The target is a DUF6894 domain-containing protein from Methylobacterium.

Target sequence: MPTRLYRFHCTDGHDLVADLRGKRLPTVALVRMHAERVALKLMRGGGKLDWSAWQVDVYDATGRPVTSKPFTDLLR

Starting antibody Fv, numbered sequentially along each chain: VH: EVQLVESGGGLVQPGGSLRLSCEASEITLSDYNMNWVRQAPGKGLEWVSIIVDVDNIHYADSVKGRFTISRDNSKNTMYLQMNSLRAEDTAVYYCARENEFDAFDFWGQGTLVTVSS VL: QSVLTQPPSVSAAPGQKVTISCSGSSSNIGSEDVSWYQQLPGTAPKLLIYDNNKRASGIPDRFSGSKSGTSATLGITGLQTGDEADYYCGTRDKTTPEDVFGGGTKLTVL

Folding the sequences together gives this model.
């Protein structure tokens, strides 16, 4: 199955945690699942930080936005 | 079945060059993040380089500026051009494929590079 | 000098169980998922465990993985002589594009 390269950046509008490698995924369903994993991993590593303004912004290889997921969607 | 076959290893003097190849079967290399991992004799595993795409390539600090990873999609082959070789580059070099959880789920059998005077 | 710390060796008799530890830091095991590799003598590494506790295709359920805090553990039950190998943990580091490995653990089945 052909795959496409995506980048999963996390931001609160001020700070950026950039995805240095990117990830090859074959389906939009897997892109959405990976966005959730990226957010959960960052929150797990960051401890007691306030994540309420944070989101995962997903871009394709050409830099076009694909989807965005607020961290608050994963907390509920 | 998926196979990864490395070639191009050999004996070379310090300062010399070698090009390693990793030819894949049953998969299209450009669908995967592909890696080089090396193992010095009697030592552990050391990550060397990854190619995600032609403009998305990373190297271990120990090889930056000396090694170049590349891919030829028409031959389904990944390369590692190794220049300015040093004694500490002596190792078995493996190519390895990442799965969707970033683990190395397929490895070649390796090719030995010996850098010696 | 490996980023992840493993015991250099472990041993147990056939049929027994053994665990192999892998200690890291908050930037690697604490933040990223762990994989385990088996390297039989004279062969390439083979994936055993990925995503902390998932078995690779064809790996029997007597191999298991777990993670807590900045440490991971590979468990092997029902030891067989064919399990004699070197075992490596591996993970990413959230601060670099690199993969990191443990120094390896030699398992001897006596």

All structures and binding effects here are model predictions, so experiments might show something different.

## Design 1: VH N56S/VL T96F

Problem: VH N56, in CDR-H2, hydrogen-bonds to the backbone of target R21, while VL T96, in CDR-L3, has no lasting contact with the target. Does VH N56S/VL T96F strengthen the binder's predicted hold?

Solution: Yes, predicted binding strengthens, and this design becomes the parent for the next swap. The shorter serine keeps the hydrogen bond, and the phenylalanine makes no steady contact. Elsewhere, VH D31 engages target T3 more closely, while VH V52 leaves target L5 and VH E100 loses its backbone bond to target K23. The loops may settle differently, but neither swap can be credited alone.

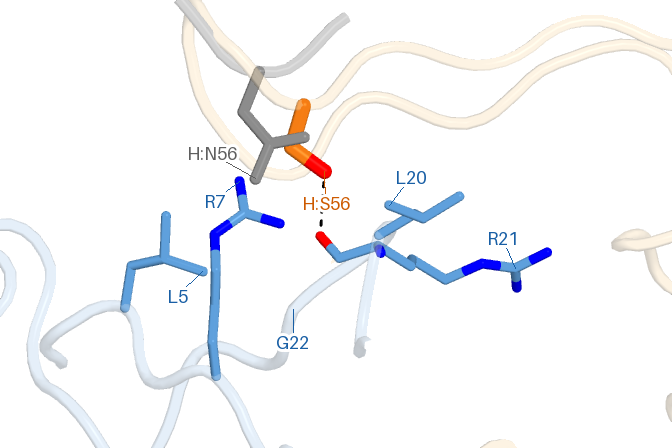
VH N56S near target L20, R21 and G22, with the old side chain in gray, the new one in orange and target residues in blue. The close-ups each come from a single predicted structure, whose polar contacts are dashed; a bond that most other predictions lack is treated as absent in the text.

## Design 2: VH N33Q

Problem: VH N33, in CDR-H1, hydrogen-bonds to the backbone of target G22 and R24. If the binder carried N33Q, would its modelled binding get stronger?

Solution: Yes, it is predicted to get much stronger, making this the new parent. Glutamine gives up the bond to G22 but keeps the one to R24, and lies against target K23 and R24. VH E100 also regains its backbone bond to K23. The extra methylene probably lets the side chain pack along this strand while its amide still reaches the backbone.

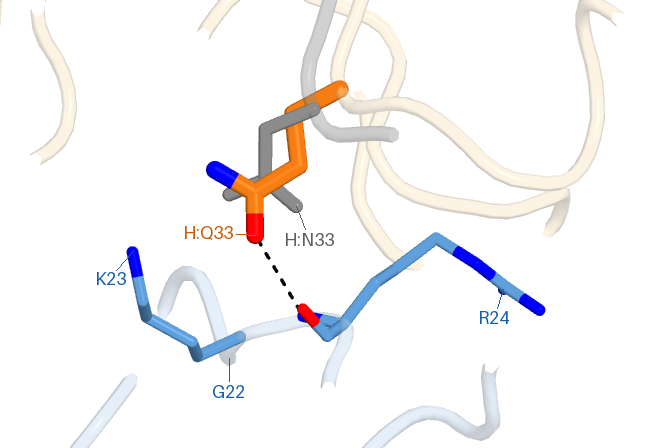
VH N33Q beside target G22, K23 and R24.

## Design 3: VH D53W/S56Q

Problem: In CDR-H2, VH D53 rests against target L5 and forms a salt bridge with target R24, and VH S56 bonds to the backbone of target R21. Would ordering D53W/S56Q be expected to give me a better binder?

Solution: No, the prediction is a far worse binder, so the parent stays. The model cannot place this design on the target with confidence, leaving no new contacts to read. Tryptophan cannot form the salt bridge, and both larger side chains may crowd the loop, but their effects cannot be separated.

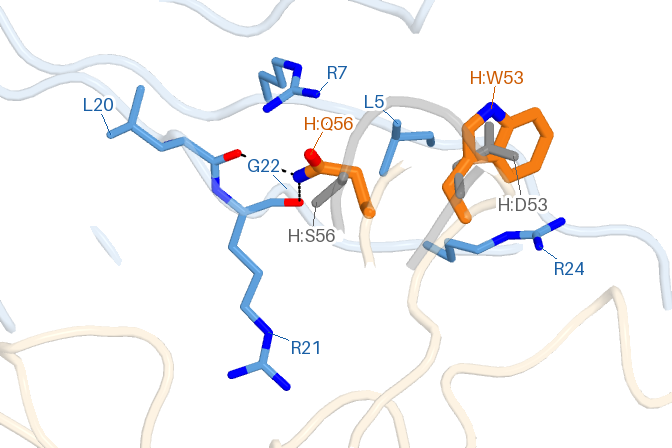
VH D53W/S56Q with target L5, R7, R21 and R24.

## Design 4: VL D33W/D51V

Problem: VL D33, in CDR-L1, forms salt bridges with R37, K41 and R44 on a target helix, and VL D51, in CDR-L2, also pairs with R37. Does D33W/D51V tighten the computed grip?

Solution: No, predicted binding gets weaker, and both aspartates stay. The tryptophan leans on R37, and the valine finds no steady partner. VH D102 and VL E32 pick up salt bridges with R37, apparently without making up the loss. This positively charged helix seems to prefer acidic partners to hydrophobic ones, though the swaps are only tested together.

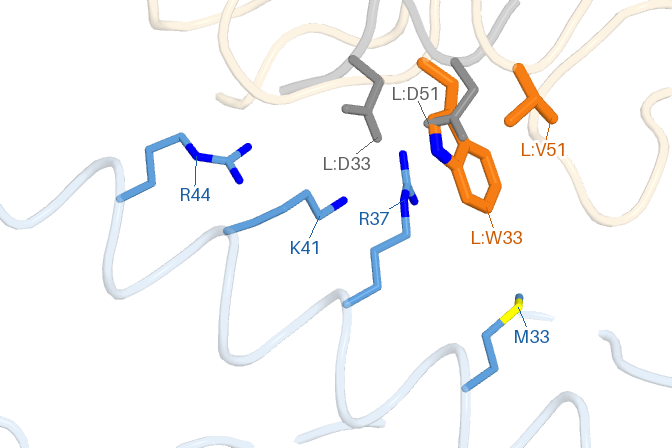
VL D33W/D51V facing target M33, R37, K41 and R44.

## Design 5: VH I50Y

Problem: VH I50, in CDR-H2, sits against target R21. With I50Y, would the binder be predicted to bind more strongly?

Solution: No, modelled binding would stay about the same, and the parent is unchanged. Tyrosine also sits against R21, while VL D99 loses its salt bridge to that arginine. An aromatic ring can suit arginine's flat, charged end, but here it seems only to replace one adequate contact with another.

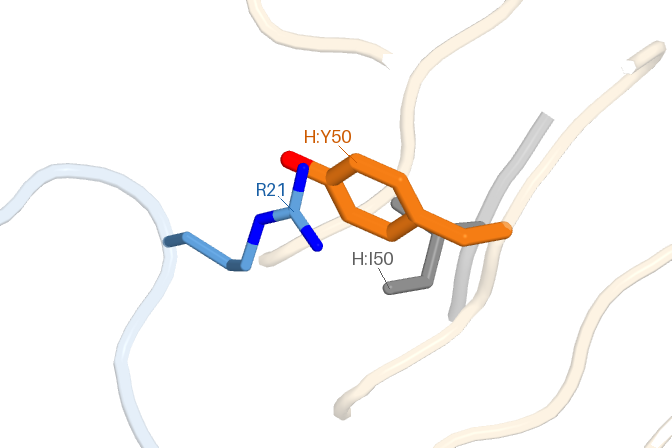
VH I50Y next to target R21.

## Design 6: VL E32Y/E98Y

Problem: VL E32, in CDR-L1, forms a salt bridge with target K41, and VL E98, in CDR-L3, forms one with target R21. Should I expect a better binder if I order E32Y/E98Y?

Solution: No, a worse binder is predicted, so the glutamates remain. VL Y32 has no consistent contact, and VL Y98 only grazes R21. VL D33 also loses its salt bridge with target R44. The likely cost is giving up negative charge against a basic surface for little packing in return, though either swap could dominate.

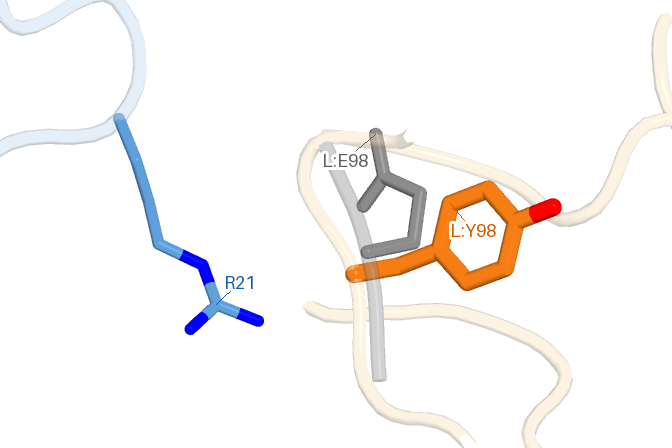
VL E98Y next to target R21.

## Design 7: VH Q33K

Problem: VH Q33 lies along target K23 and R24 and hydrogen-bonds to the R24 backbone. Does Q33K strengthen the modelled hold on the target?

Solution: No, predicted binding gets far weaker, and glutamine stays. No reliable bound arrangement emerges. Lysine has the length to pack here, but it lacks the amide and would put a positive charge beside K23 and R24. Repulsion and the missing amide are plausible causes.

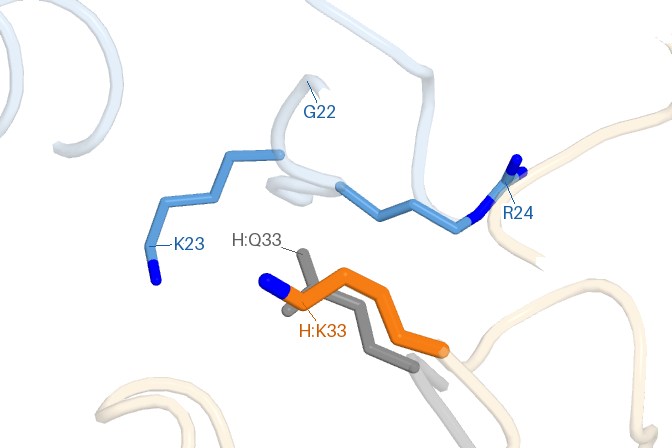
VH Q33K with target G22, K23 and R24.

## Design 8: VH I57T

Problem: VH I57, in CDR-H2, makes no sustained contact with the target. If the binder carried I57T, would its computed binding improve?

Solution: No, it is predicted to stay about the same, and the swap is dropped. Threonine makes no sustained contact either, so the added polarity probably has nothing to act on. Nearby, VH D55 loses its salt bridge with target R7 at no evident cost.

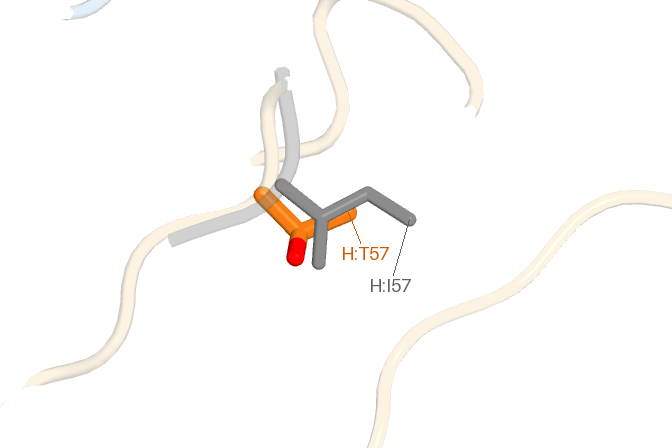
VH I57T, with no target residue close enough to be drawn.

## Design 9: VH D102E

Problem: VH D102, in CDR-H3, forms a salt bridge with target K23. Would ordering D102E give me a better binder, by prediction?

Solution: No, the model gives an equivalent binder, so the parent stands. The longer glutamate reaches target R37 and K41 as well as K23. However, VL D51 loses its bridge to R37, and VH V52 comes away from target R21. The swap may mostly redistribute charge pairs among acidic residues sharing the same partners.

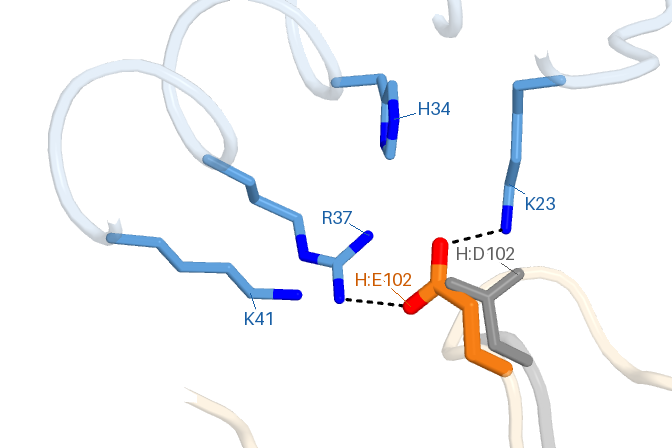
VH D102E among target K23, H34, R37 and K41.

## Design 10: VH D55A

Problem: VH D55, in CDR-H2, forms a salt bridge with R7 on a target strand. Does D55A strengthen predicted binding?

Solution: No, computed binding stays roughly where it was, and the aspartate is kept. Alanine cannot form the bridge, but its backbone hydrogen-bonds to R7. Together with design 8, this suggests that the charge pair contributes little.

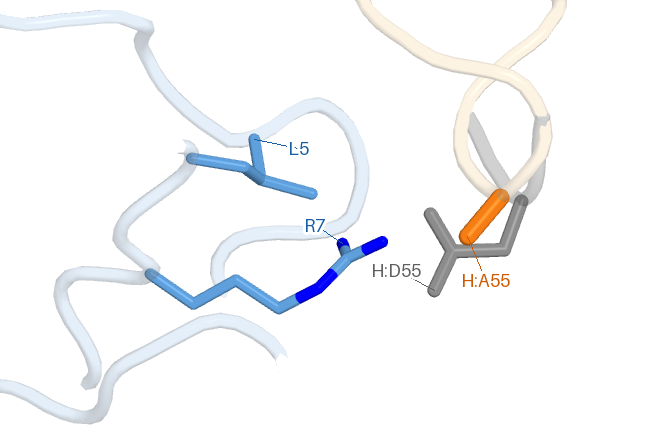
VH D55A near target L5 and R7.

## Design 11: VH Q33Y

Problem: In the parent, VH Q33 still packs along target K23 and R24, bonding to the R24 backbone. If the binder carried Q33Y, would the model show stronger binding?

Solution: No, predicted binding would weaken sharply instead, so glutamine remains. The model finds no trustworthy way to dock this design. Tyrosine is neutral, so charge cannot explain every failure here; its rigid ring is probably too bulky. Across asparagine, glutamine, lysine and tyrosine, the site appears to want a slim, neutral amide, preferably the longer one.

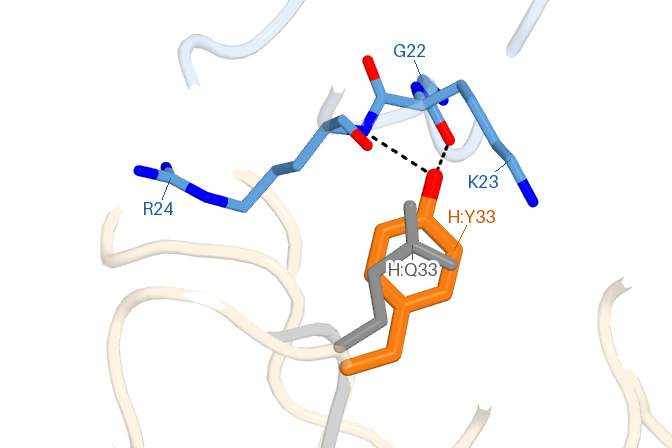
VH Q33Y beside target G22, K23 and R24.

## Design 12: VH I50E

Problem: VH I50 makes a packing contact with target R21. Would ordering I50E be expected to get me a better binder than the parent?

Solution: No, an equivalent binder is predicted, and isoleucine stays. Glutamate forms a salt bridge with R21, but VL D99 loses its own, and VH V52 no longer touches that arginine. As with tyrosine, the new side chain seems to displace other partners of R21, leaving no net gain.

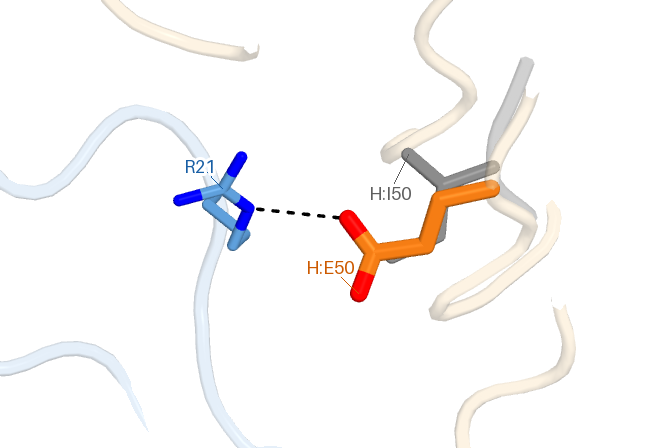
VH I50E next to target R21.

## Design 13: VH E100W

Problem: VH E100, in CDR-H3, hydrogen-bonds through its backbone to target K23. Does E100W strengthen the binder's predicted hold?

Solution: Yes, modelled binding strengthens, and this design becomes the parent. Tryptophan keeps the backbone bond and settles against target T3, L25, P26 and L30. VH D31 also gains contact with target M1, while VL D99 loses its bridge to target R21. The glutamate had no steady salt bridge to give up, and the large ring probably helps by covering a mostly nonpolar patch.

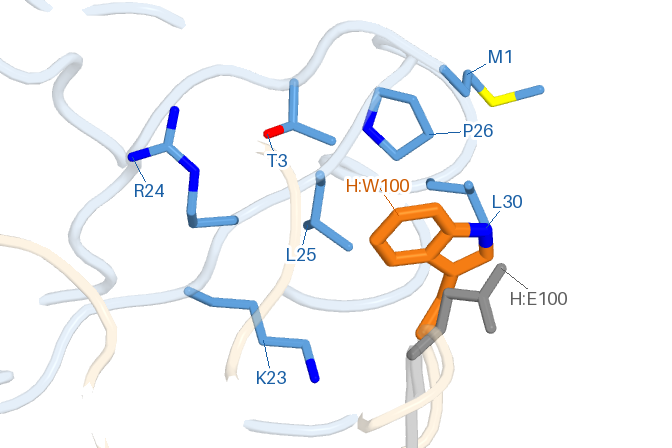
VH E100W with target T3, K23, L25, P26 and L30.

## Design 14: VL G30I/R92Q

Problem: VL G30, in CDR-L1, just brushes target R44. VL R92, in CDR-L3, lies against target R21, bringing like charges together. With G30I/R92Q, would predicted binding get stronger?

Solution: No, it is predicted to stay about the same, so neither swap is kept. Isoleucine rests on R44 and bonds to it through the backbone, while glutamine hardly reaches R21. The old repulsion is gone, but so is that packing, and VL K94 now comes close to R21. These changes may cancel, although the contacts do not settle it.

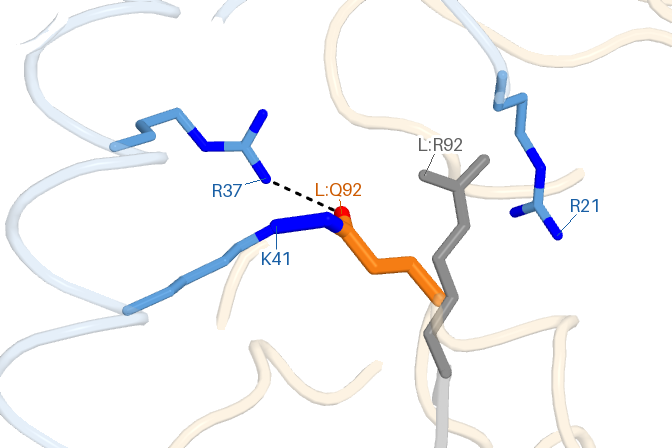
VL R92Q with target R21, R37 and K41.

## Design 15: VL G30D

Problem: VL G30 has only a glancing contact with target R44. Would ordering G30D give me a better predicted binder?

Solution: No, the model gives an equivalent binder, and glycine stays. Aspartate also just skims R44, forming no salt bridge. An opposite charge nearby seems insufficient when the side chain is not placed to pair with it.

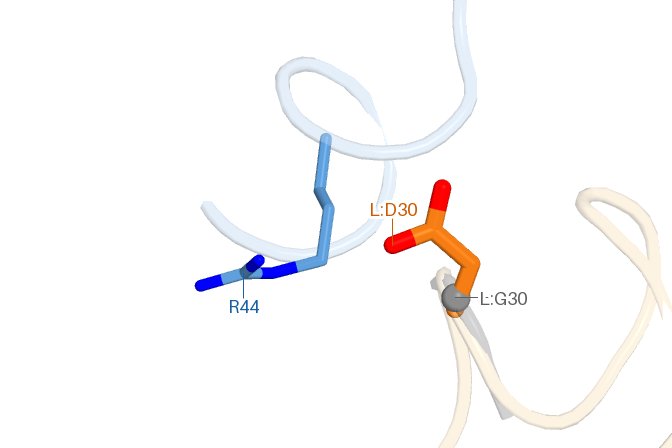
VL G30D near target R44.

## What the predictions favor

Design 13 is the best overall, and is predicted to bind far better than the starting Fv. It carries VH N33Q/N56S/E100W and VL T96F.

Final sequence: VH: EVQLVESGGGLVQPGGSLRLSCEASEITLSDYQMNWVRQAPGKGLEWVSIIVDVDSIHYADSVKGRFTISRDNSKNTMYLQMNSLRAEDTAVYYCARENWFDAFDFWGQGTLVTVSS VL: QSVLTQPPSVSAAPGQKVTISCSGSSSNIGSEDVSWYQQLPGTAPKLLIYDNNKRASGIPDRFSGSKSGTSATLGITGLQTGDEADYYCGTRDKTFPEDVFGGGTKLTVL

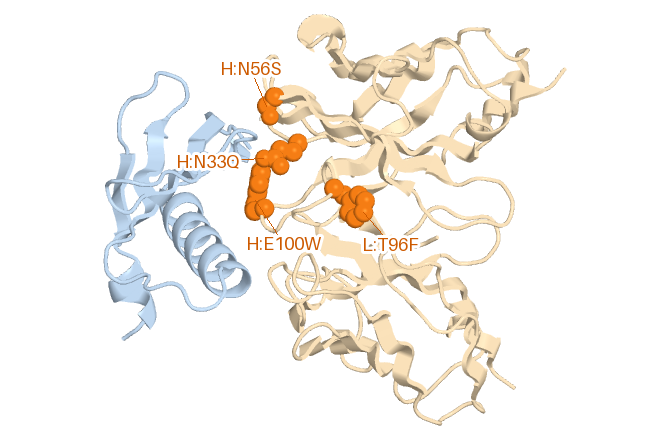
The whole final complex, with the target in pale blue, the binder in pale orange and side chains that differ from the start as orange spheres.

The predictions favor glutamine at VH 33, fitted along target K23 and R24, and a large aromatic side chain at VH 100, covering target T3, L25, P26 and L30. These are the gains traceable to single swaps. VH S56 and VL F96 are supported only as a pair.

Around these positions, the model favors acidic partners for the target's basic residues: VH D53 for R24, VL D33 and D51 for R37, VL E32 and D33 for K41, and VL E98 near R21. That evidence comes from double swaps, so individual contributions remain uncertain. VH 50, 55, 57 and 102 and VL 30 tolerate the swaps tried without a predicted gain.

The predictions argue against positive charge or a bulky ring at VH 33, against enlarging VH 53 and 56 together, and against trading the VL salt bridges for hydrophobic or aromatic side chains. Extra charge pairs with an arginine that already has partners appear to add little.